# Mutating a minibinder against a Streptomyces carrier domain-containing protein

The target was a carrier domain-containing protein from an unclassified Streptomyces, possibly a single domain of it.

Target sequence: MSVSKQAFTDERAPYDEFMKELWAEVLGVEIDYDRGFLDNGGDSFRAVQIVNRVFEETGKEIDYLDVLEAQSPGALSRLLASAPSGR

Starting binder: MSEKERESKRIARRLLLRIHELGEKYGKPFTNEQAIEIFEILSRHAGELTDEEIEKVLEKIEEALKTGSPEELLENLEKLIEEVKEESKQ

Structure prediction before any mutation:
């Protein structure tokens, strides 16, 4: 009868769900969470959209190249957690 | 990273989008590797450019894409930027 899937075993950075949803929205596909941005069909244009949306939603700026080179949504989520606010 | 570097990267991102659009306009899209190289070049120079110089750079990029390849553009991009800077001094 238990249906909990996300108890304390998922102690990722606070942006994990945000980043997974953002990648899915911007790329328009189901995301393989173990693959990188380019491997999920990303490109240079979509990477800029990610940077813009992250800034709009969080006030933080991440590097365009970090999006292109991200090995997973989780990796980018953790980078976002450590990123400084743009002021 | 300094505020100047952040500003230059913001400008470079904006320019990369416009350059991407120019590539698509003439049926000459950039590969991701080419886009990264363009971004790195722009990041080194964009913070030094005025809005007028930026528009001139984009005009020269458009002319280059009308007649040549993305690869040729990349080979000449830094020289193209420097030419605009020299032209604007007078």
């Amino acid at each position: 009868m238990s249906v909990s899937k996300q108890a304390f075993t998922d102690e990722r950075a606070p942006y994990d769900e945000f980043m997974k949803e953002l990648w899915a929205e911007v790329l328009g596909v189901e995301i393989d969470y173990d693959r990188g941005f380019l491997d999920n069909g990303g490109d240079s244009f979509r990477a800029v959209q990610i940077v813009n949306r992250v800034f709009e939603e969080t006030g933080k700026e991440i590097d365009y190249l970090d999006v292109l080179e991200a090995q997973s949504p989780g990796a980018l989520s953790r980078l976002l957690a450590s990123a400084p606010s743009g002021r | 990273m300094s505020e100047k570097e952040r500003e230059s990267k913001r400008i470079a991102r904006r320019l990369l989008l416009r350059i991407h659009e120019l590539g698509e306009k003439y049926g000459k899209p950039f590969t991701n590797e080419q886009a990264i190289e363009i971004f790195e070049i722009l990041s080194r120079h964009a913070g030094e450019l005025t809005d007028e110089e930026i528009e001139k750079v984009l005009e020269k990029i458009e002319e280059a894409l009308k007649t040549g390849s993305p690869e040729e553009l990349l080979e000449n991009l830094e020289k193209l930027i420097e030419e605009v800077k020299e032209e604007s001094k007078q």

All structures and binding effects below were computed predictions, and none was measured.

## Candidate 1

The binder received p.Glu3Pro in helix 1 and p.Glu40Tyr in helix 2. The starting design had no reliable pose from which to read either glutamate's contacts. Predicted binding was enhanced, and this candidate became the current lead. Pro3 made no consistent contact, while Tyr40 rested against target Leu65. An aromatic ring plausibly suited that leucine better than a carboxylate, though neither mutation was tested alone.

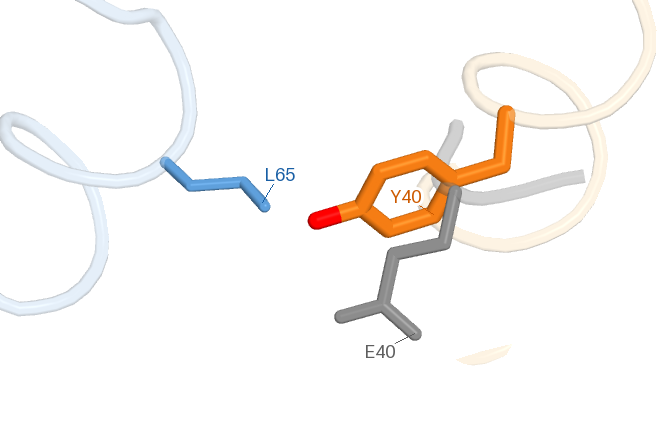
Binder p.Glu40Tyr beside target Leu65, with the old side chain gray, the new one orange and target residues blue. These views use one predicted model apiece and draw its polar contacts as dashes; the text follows the consensus of the predictions, so the two can differ.

## Candidate 2

Next came p.His20Phe in helix 1 and p.Tyr40Lys. His20 had touched target Phe45, and Tyr40 target Leu65. Modelled binding was judged worse than the current lead's. Phe20 lay against target Ser44 and Phe45, but Lys40 only grazed target Leu65. Binder Lys9 gained a salt bridge to target Asp63, while binder Leu16 and Ala35 lost target Phe45. Reduced hydrophobic packing may have outweighed the new charge pair.

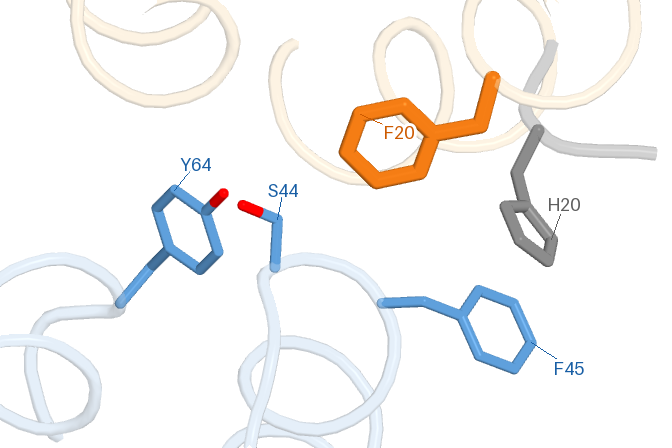
Binder p.His20Phe with target Ser44, Phe45 and Tyr64.

## Candidate 3

This candidate paired p.Ser8Ala, at a helix 1 site without consistent target contact, with p.His20Phe, beside target Phe45. It was predicted to perform worse than the current lead. No reliable pose emerged, so contacts could not explain why.

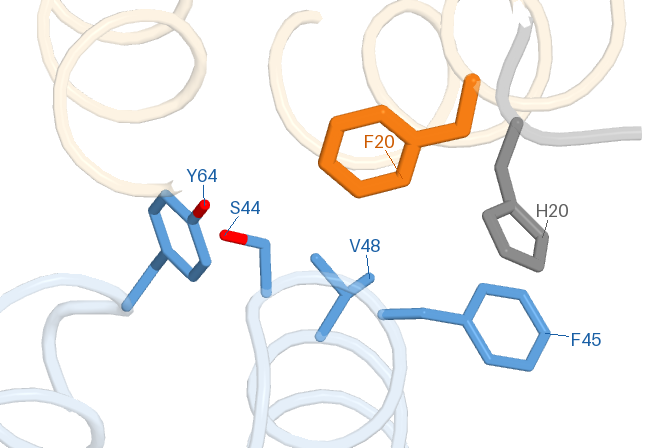
Binder p.His20Phe with target Ser44, Phe45, Val48 and Tyr64.

## Candidate 4

Here p.His20Phe, again by target Phe45, accompanied p.Phe39Tyr in helix 2, where Phe39 had leaned on target Tyr64. The pair weakened computed binding. The binder's placement became uncertain, and the two effects could not be separated.

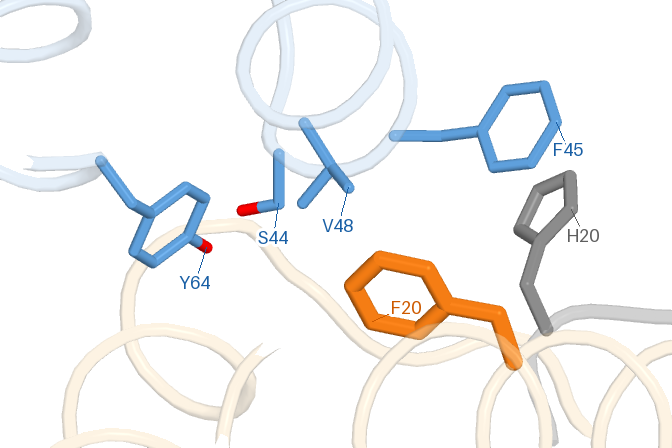
Binder p.His20Phe near target Ser44, Phe45, Val48 and Tyr64.

## Candidate 5

The mutations were p.Lys9Arg in helix 1 and p.Phe30Arg in a loop. Lys9 had brushed target Asp63, and Phe30 target Phe45. In predicted binding, the advantage went to the current lead. The candidate had no dependable pose; a charge replacing the loop's hydrophobic ring may have been unfavorable.

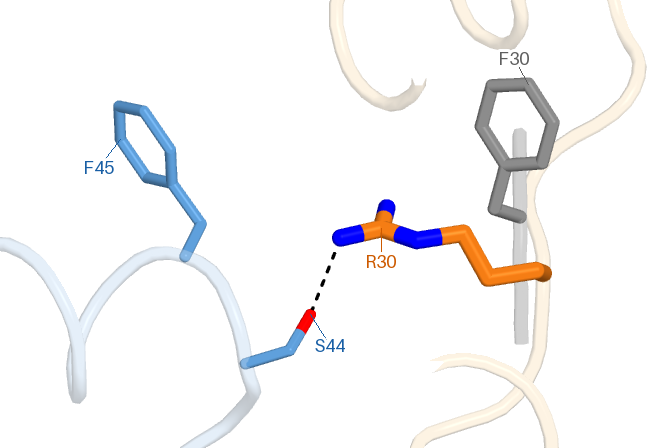
Binder p.Phe30Arg with target Ser44 and Phe45.

## Candidate 6

Here p.Arg13Ser in helix 1 and p.Lys60Arg in helix 3 were examined. Arg13 had covered target Val48 and Val51 and formed a salt bridge with target Glu61; Lys60 had no regular partner. Predicted binding was diminished. The pose was too uncertain to show a cause.

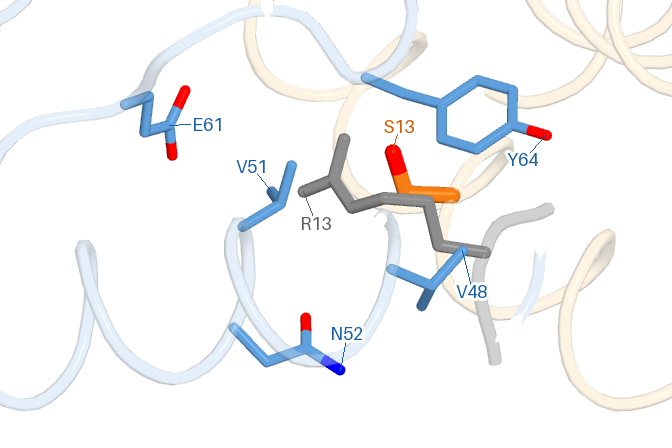
Binder p.Arg13Ser with target Val48, Val51, Asn52, Glu61 and Tyr64.

## Candidate 7

Helix 1 took p.Arg10Asn and p.Arg13Trp. Both arginines had formed salt bridges with target Glu61, and Arg13 had also contacted the target's Val48 and Val51. Modelled binding was judged far worse than the current lead's, with no reliable pose. Leaving target Glu61 without either positive partner may have been costly, as may the tryptophan's bulk.

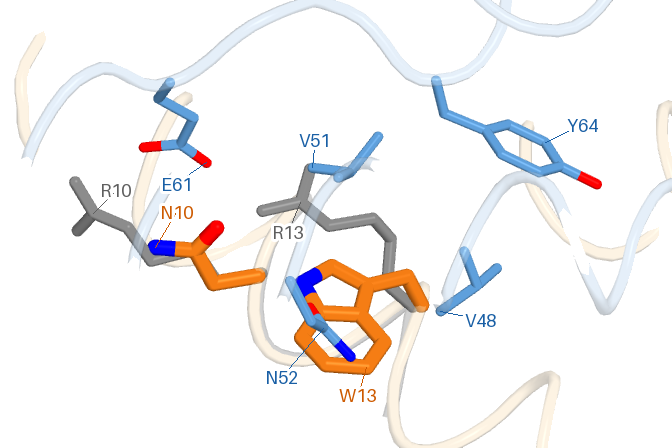
Binder p.Arg10Asn and p.Arg13Trp, overlaid on the earlier design's pose, with target Val48, Val51, Asn52, Glu61 and Tyr64.

## Candidate 8

Helix 2 took p.Asn32Gln and p.Tyr40Phe. Asn32 had sat against target Asp43 and hydrogen-bonded with target Ser44, including its backbone; Tyr40 had touched target Leu65. The candidate was predicted to perform worse than the current lead and lacked a settled pose. The longer amide may have fitted poorly at target Ser44, although the lost tyrosine hydroxyl could also have mattered.

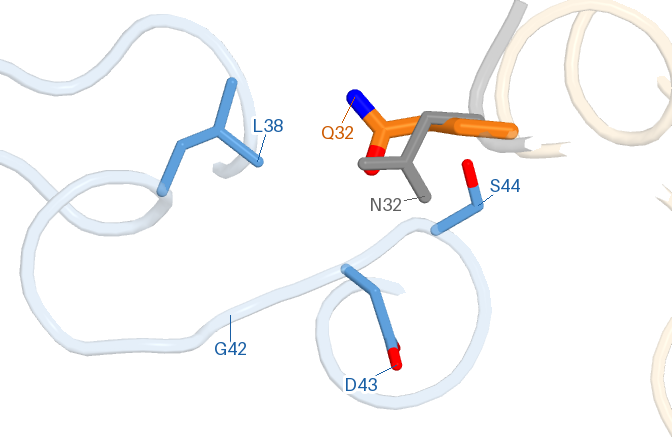
Binder p.Asn32Gln with target Leu38, Gly42, Asp43 and Ser44.

## Candidate 9

This candidate combined p.Lys9Arg with p.Ile36Thr in helix 2. Lys9 had grazed target Asp63, and Ile36 had nestled against target Leu65 and Leu68. The mutations weakened computed binding. Arg9 found no consistent partner. Thr36 instead touched and hydrogen-bonded to target Tyr64, which binder Leu16 no longer contacted. A small polar residue probably served the target's leucines less well than isoleucine.

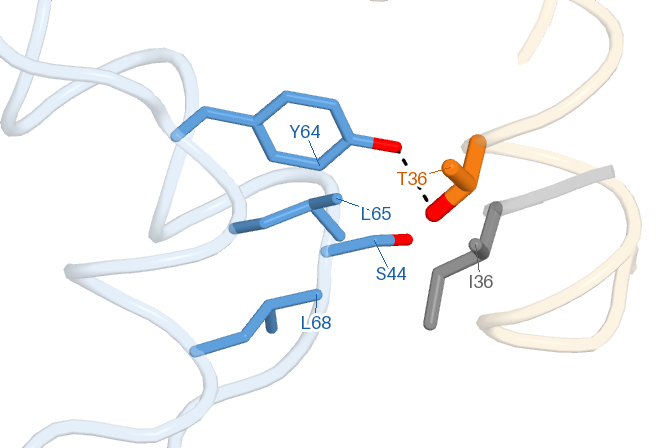
Binder p.Ile36Thr with target Ser44, Tyr64, Leu65 and Leu68.

## Candidate 10

The mutations p.His20Phe and p.Ala35Gln, the latter in helix 2, replaced residues that both contacted target Phe45. Predicted binding favored the current lead by a wide margin. No trustworthy pose remained; the larger side chains may have crowded that target ring.

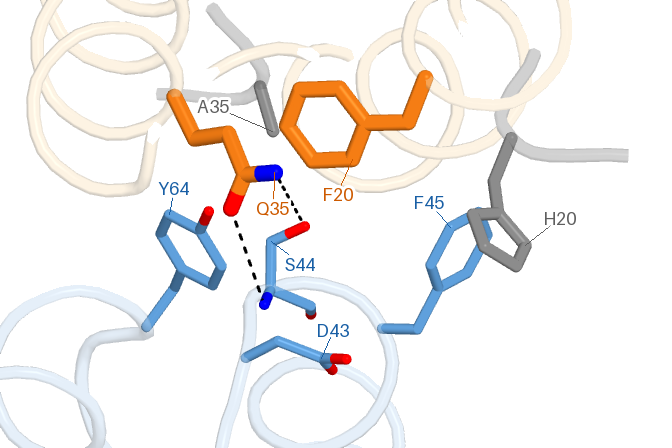
Binder p.Ala35Gln and p.His20Phe with target Asp43, Ser44, Phe45 and Tyr64.

## Candidate 11

Here p.Arg13Ser and p.Phe39Tyr were examined together. Arg13 had engaged target Val48, Val51 and Glu61, and Phe39 target Tyr64. Predicted binding was greatly enhanced, and this candidate became the current lead.

Ser13 only skimmed target Val48, Val51 and Tyr64. Tyr39 kept target Tyr64, reached target Leu65 and hydrogen-bonded to target Asp63. Binder Lys9 gained a salt bridge with that aspartate, and binder His20 gained packing and a hydrogen bond with target Ser44. Binder Leu16 and Ala35 lost target Phe45, and binder Asn32 gave up some hydrogen bonding to target Ser44.

The smaller serine may have let the binder reseat while the tyrosine hydroxyl secured target Asp63. Each mutation had fared worse with another partner, in candidates 4 and 6, so neither could be credited alone.

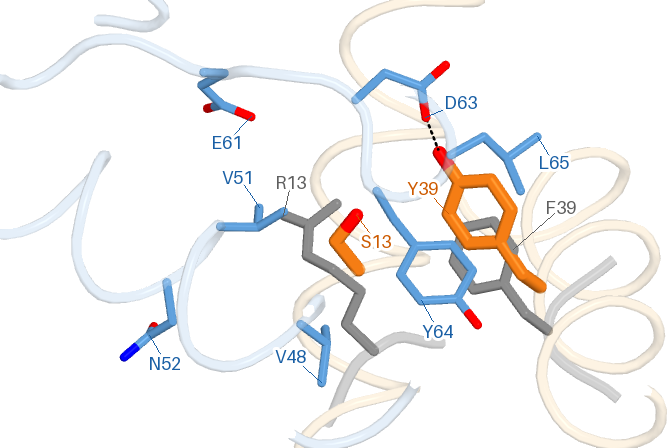
Binder p.Arg13Ser and p.Phe39Tyr with target Val48, Val51, Asn52, Glu61, Asp63, Tyr64 and Leu65.

## Candidate 12

The new lead received p.Pro29Asn, at a loop site without consistent target contact, and p.Tyr40Lys, where tyrosine had met target Leu65. Modelled binding was judged far worse. Neither new residue held a steady contact. As in candidate 2, lysine seemed a poor cover for target Leu65, though removing proline may also have loosened the loop.

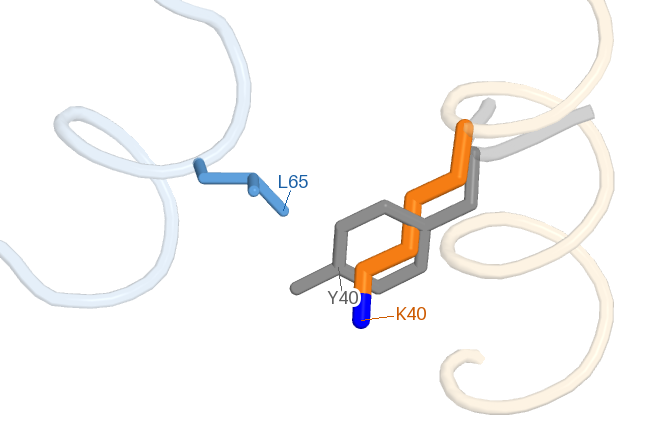
Binder p.Tyr40Lys with target Leu65.

## Candidate 13

Helix 2 took p.Ile36Met and p.Tyr39Phe. Ile36 had contacted target Leu65 and Leu68; Tyr39 had touched target Tyr64 and Leu65 and hydrogen-bonded to target Asp63. The candidate was predicted to perform far worse than the current lead, without a reliable pose. Phenylalanine could not supply that hydrogen bond, and flexible methionine may have fitted the leucines less snugly.

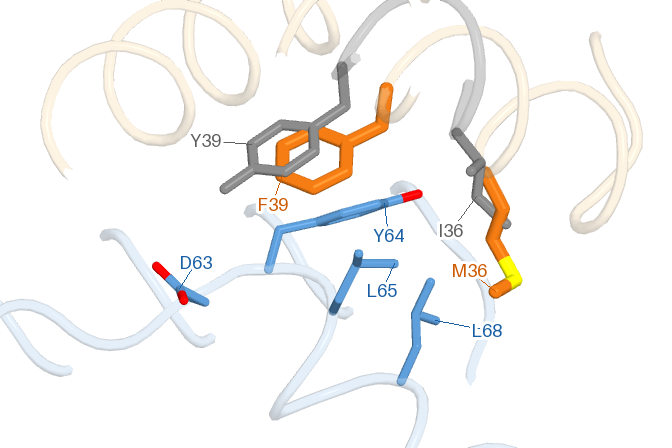
Binder p.Ile36Met and p.Tyr39Phe with target Asp63, Tyr64, Leu65 and Leu68.

## Candidate 14

Next came p.Leu17Ala in helix 1 and p.Asn32Met. Leu17 had spanned target Phe45, Val48 and Asn52; Asn32 had touched target Asp43 and hydrogen-bonded to the backbone of target Ser44. The pair sharply weakened computed binding. Ala17 retained only target Val48, and Met32 lay against target Leu38 and Asp43 without the hydrogen bond. Also lost were binder Lys9's salt bridge, binder Glu21's contact with target Phe45 and binder Ile36's with target Leu65, suggesting a broadly loosened interface.

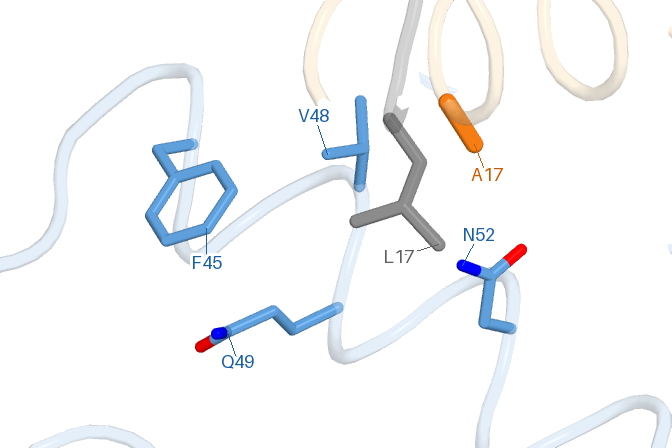
Binder p.Leu17Ala with target Phe45, Val48, Gln49 and Asn52.

## Candidate 15

This candidate carried p.Leu16Ile in helix 1 and p.Tyr39Leu. Leu16 had rested on target Val48 and Tyr64, and Tyr39 had engaged target Asp63, Tyr64 and Leu65. The current lead held a large advantage in predicted binding. The candidate's placement was unresolved. Losing tyrosine's ring and hydroxyl was one plausible cause, and isoleucine's different branching another.

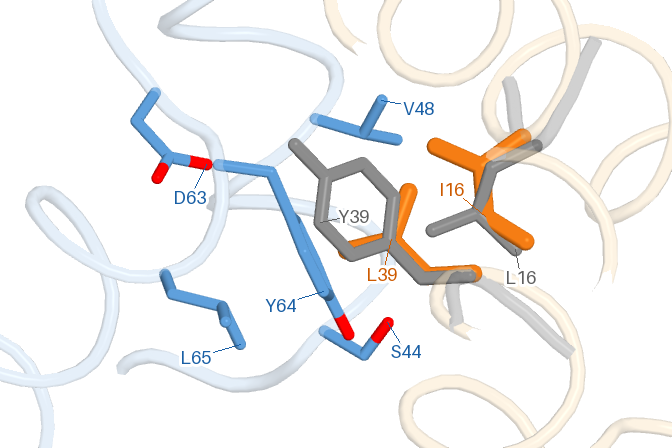
Binder p.Tyr39Leu and p.Leu16Ile, overlaid on the earlier design's pose, with target Ser44, Val48, Asp63, Tyr64 and Leu65.

## Candidate 16

Here p.His20Phe and p.Asn32Asp were examined. His20 had touched target Ser44 and Phe45, hydrogen-bonding to the serine; Asn32 had touched target Asp43 and bonded to the serine's backbone. Predicted binding was greatly diminished. Phe20 kept the packing without the hydrogen bond, Asp32 bonded to target Ser44 but no longer its backbone, and binder Glu21 and Glu24 lost target Phe45. Poorer polar pairing, and perhaps repulsion between binder Asp32 and target Asp43, may have been responsible.

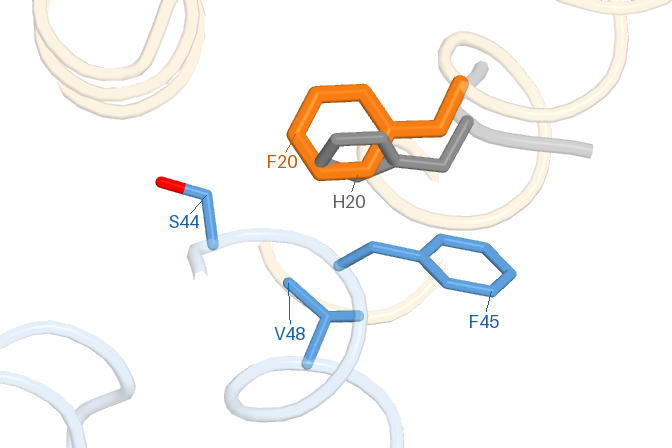
Binder p.His20Phe with target Ser44, Phe45 and Val48.

## The final design

Candidate 11 was best overall, carrying p.Glu3Pro, p.Arg13Ser, p.Phe39Tyr and p.Glu40Tyr. It had a confidently modelled interface and far better predicted binding than the start.

Final binder: MSPKERESKRIASRLLLRIHELGEKYGKPFTNEQAIEIYYILSRHAGELTDEEIEKVLEKIEEALKTGSPEELLENLEKLIEEVKEESKQ

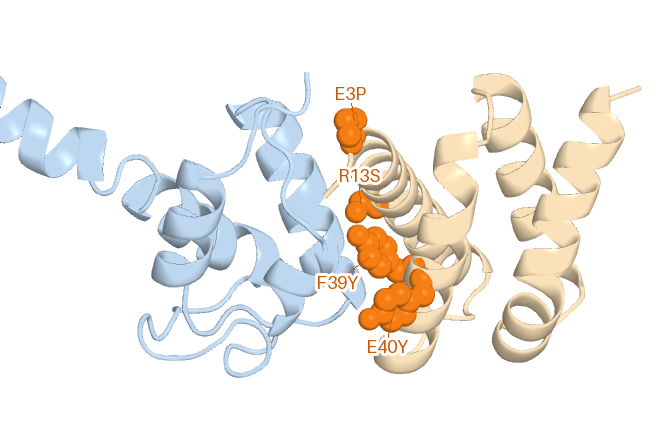
The final complex, with the target pale blue, the binder pale orange and side chains differing from the start as orange spheres.

## What the predictions favored

The predictions favored hydrophobic cover from both interface helices: binder Leu16 and Leu17 over target Phe45, Val48 and Tyr64, and binder Ile36 and Tyr40 at the target's Leu65 and Leu68 patch. Binder Glu21 and Glu24 flanked target Phe45, and binder Arg6 touched target Pro84.

Around this core, the target's polar groups were best met by matching partners. Binder Lys9 and Arg10 supplied positive charges for target Asp63 and Glu61, while binder His20 and Asn32 hydrogen-bonded with target Ser44. Binder Tyr39 offered both a ring for target Tyr64 and Leu65 and a hydroxyl for target Asp63, and was favored together with a small serine at binder position 13.

Because mutations came in pairs, the cautions remained inferences. In the binder, the predictions argued against phenylalanine at 20, lysine at 40, replacing Asn32 or Ile36, shrinking Leu17, removing both Arg10 and Arg13, and taking the hydroxyl from Tyr39 once Ser13 was present.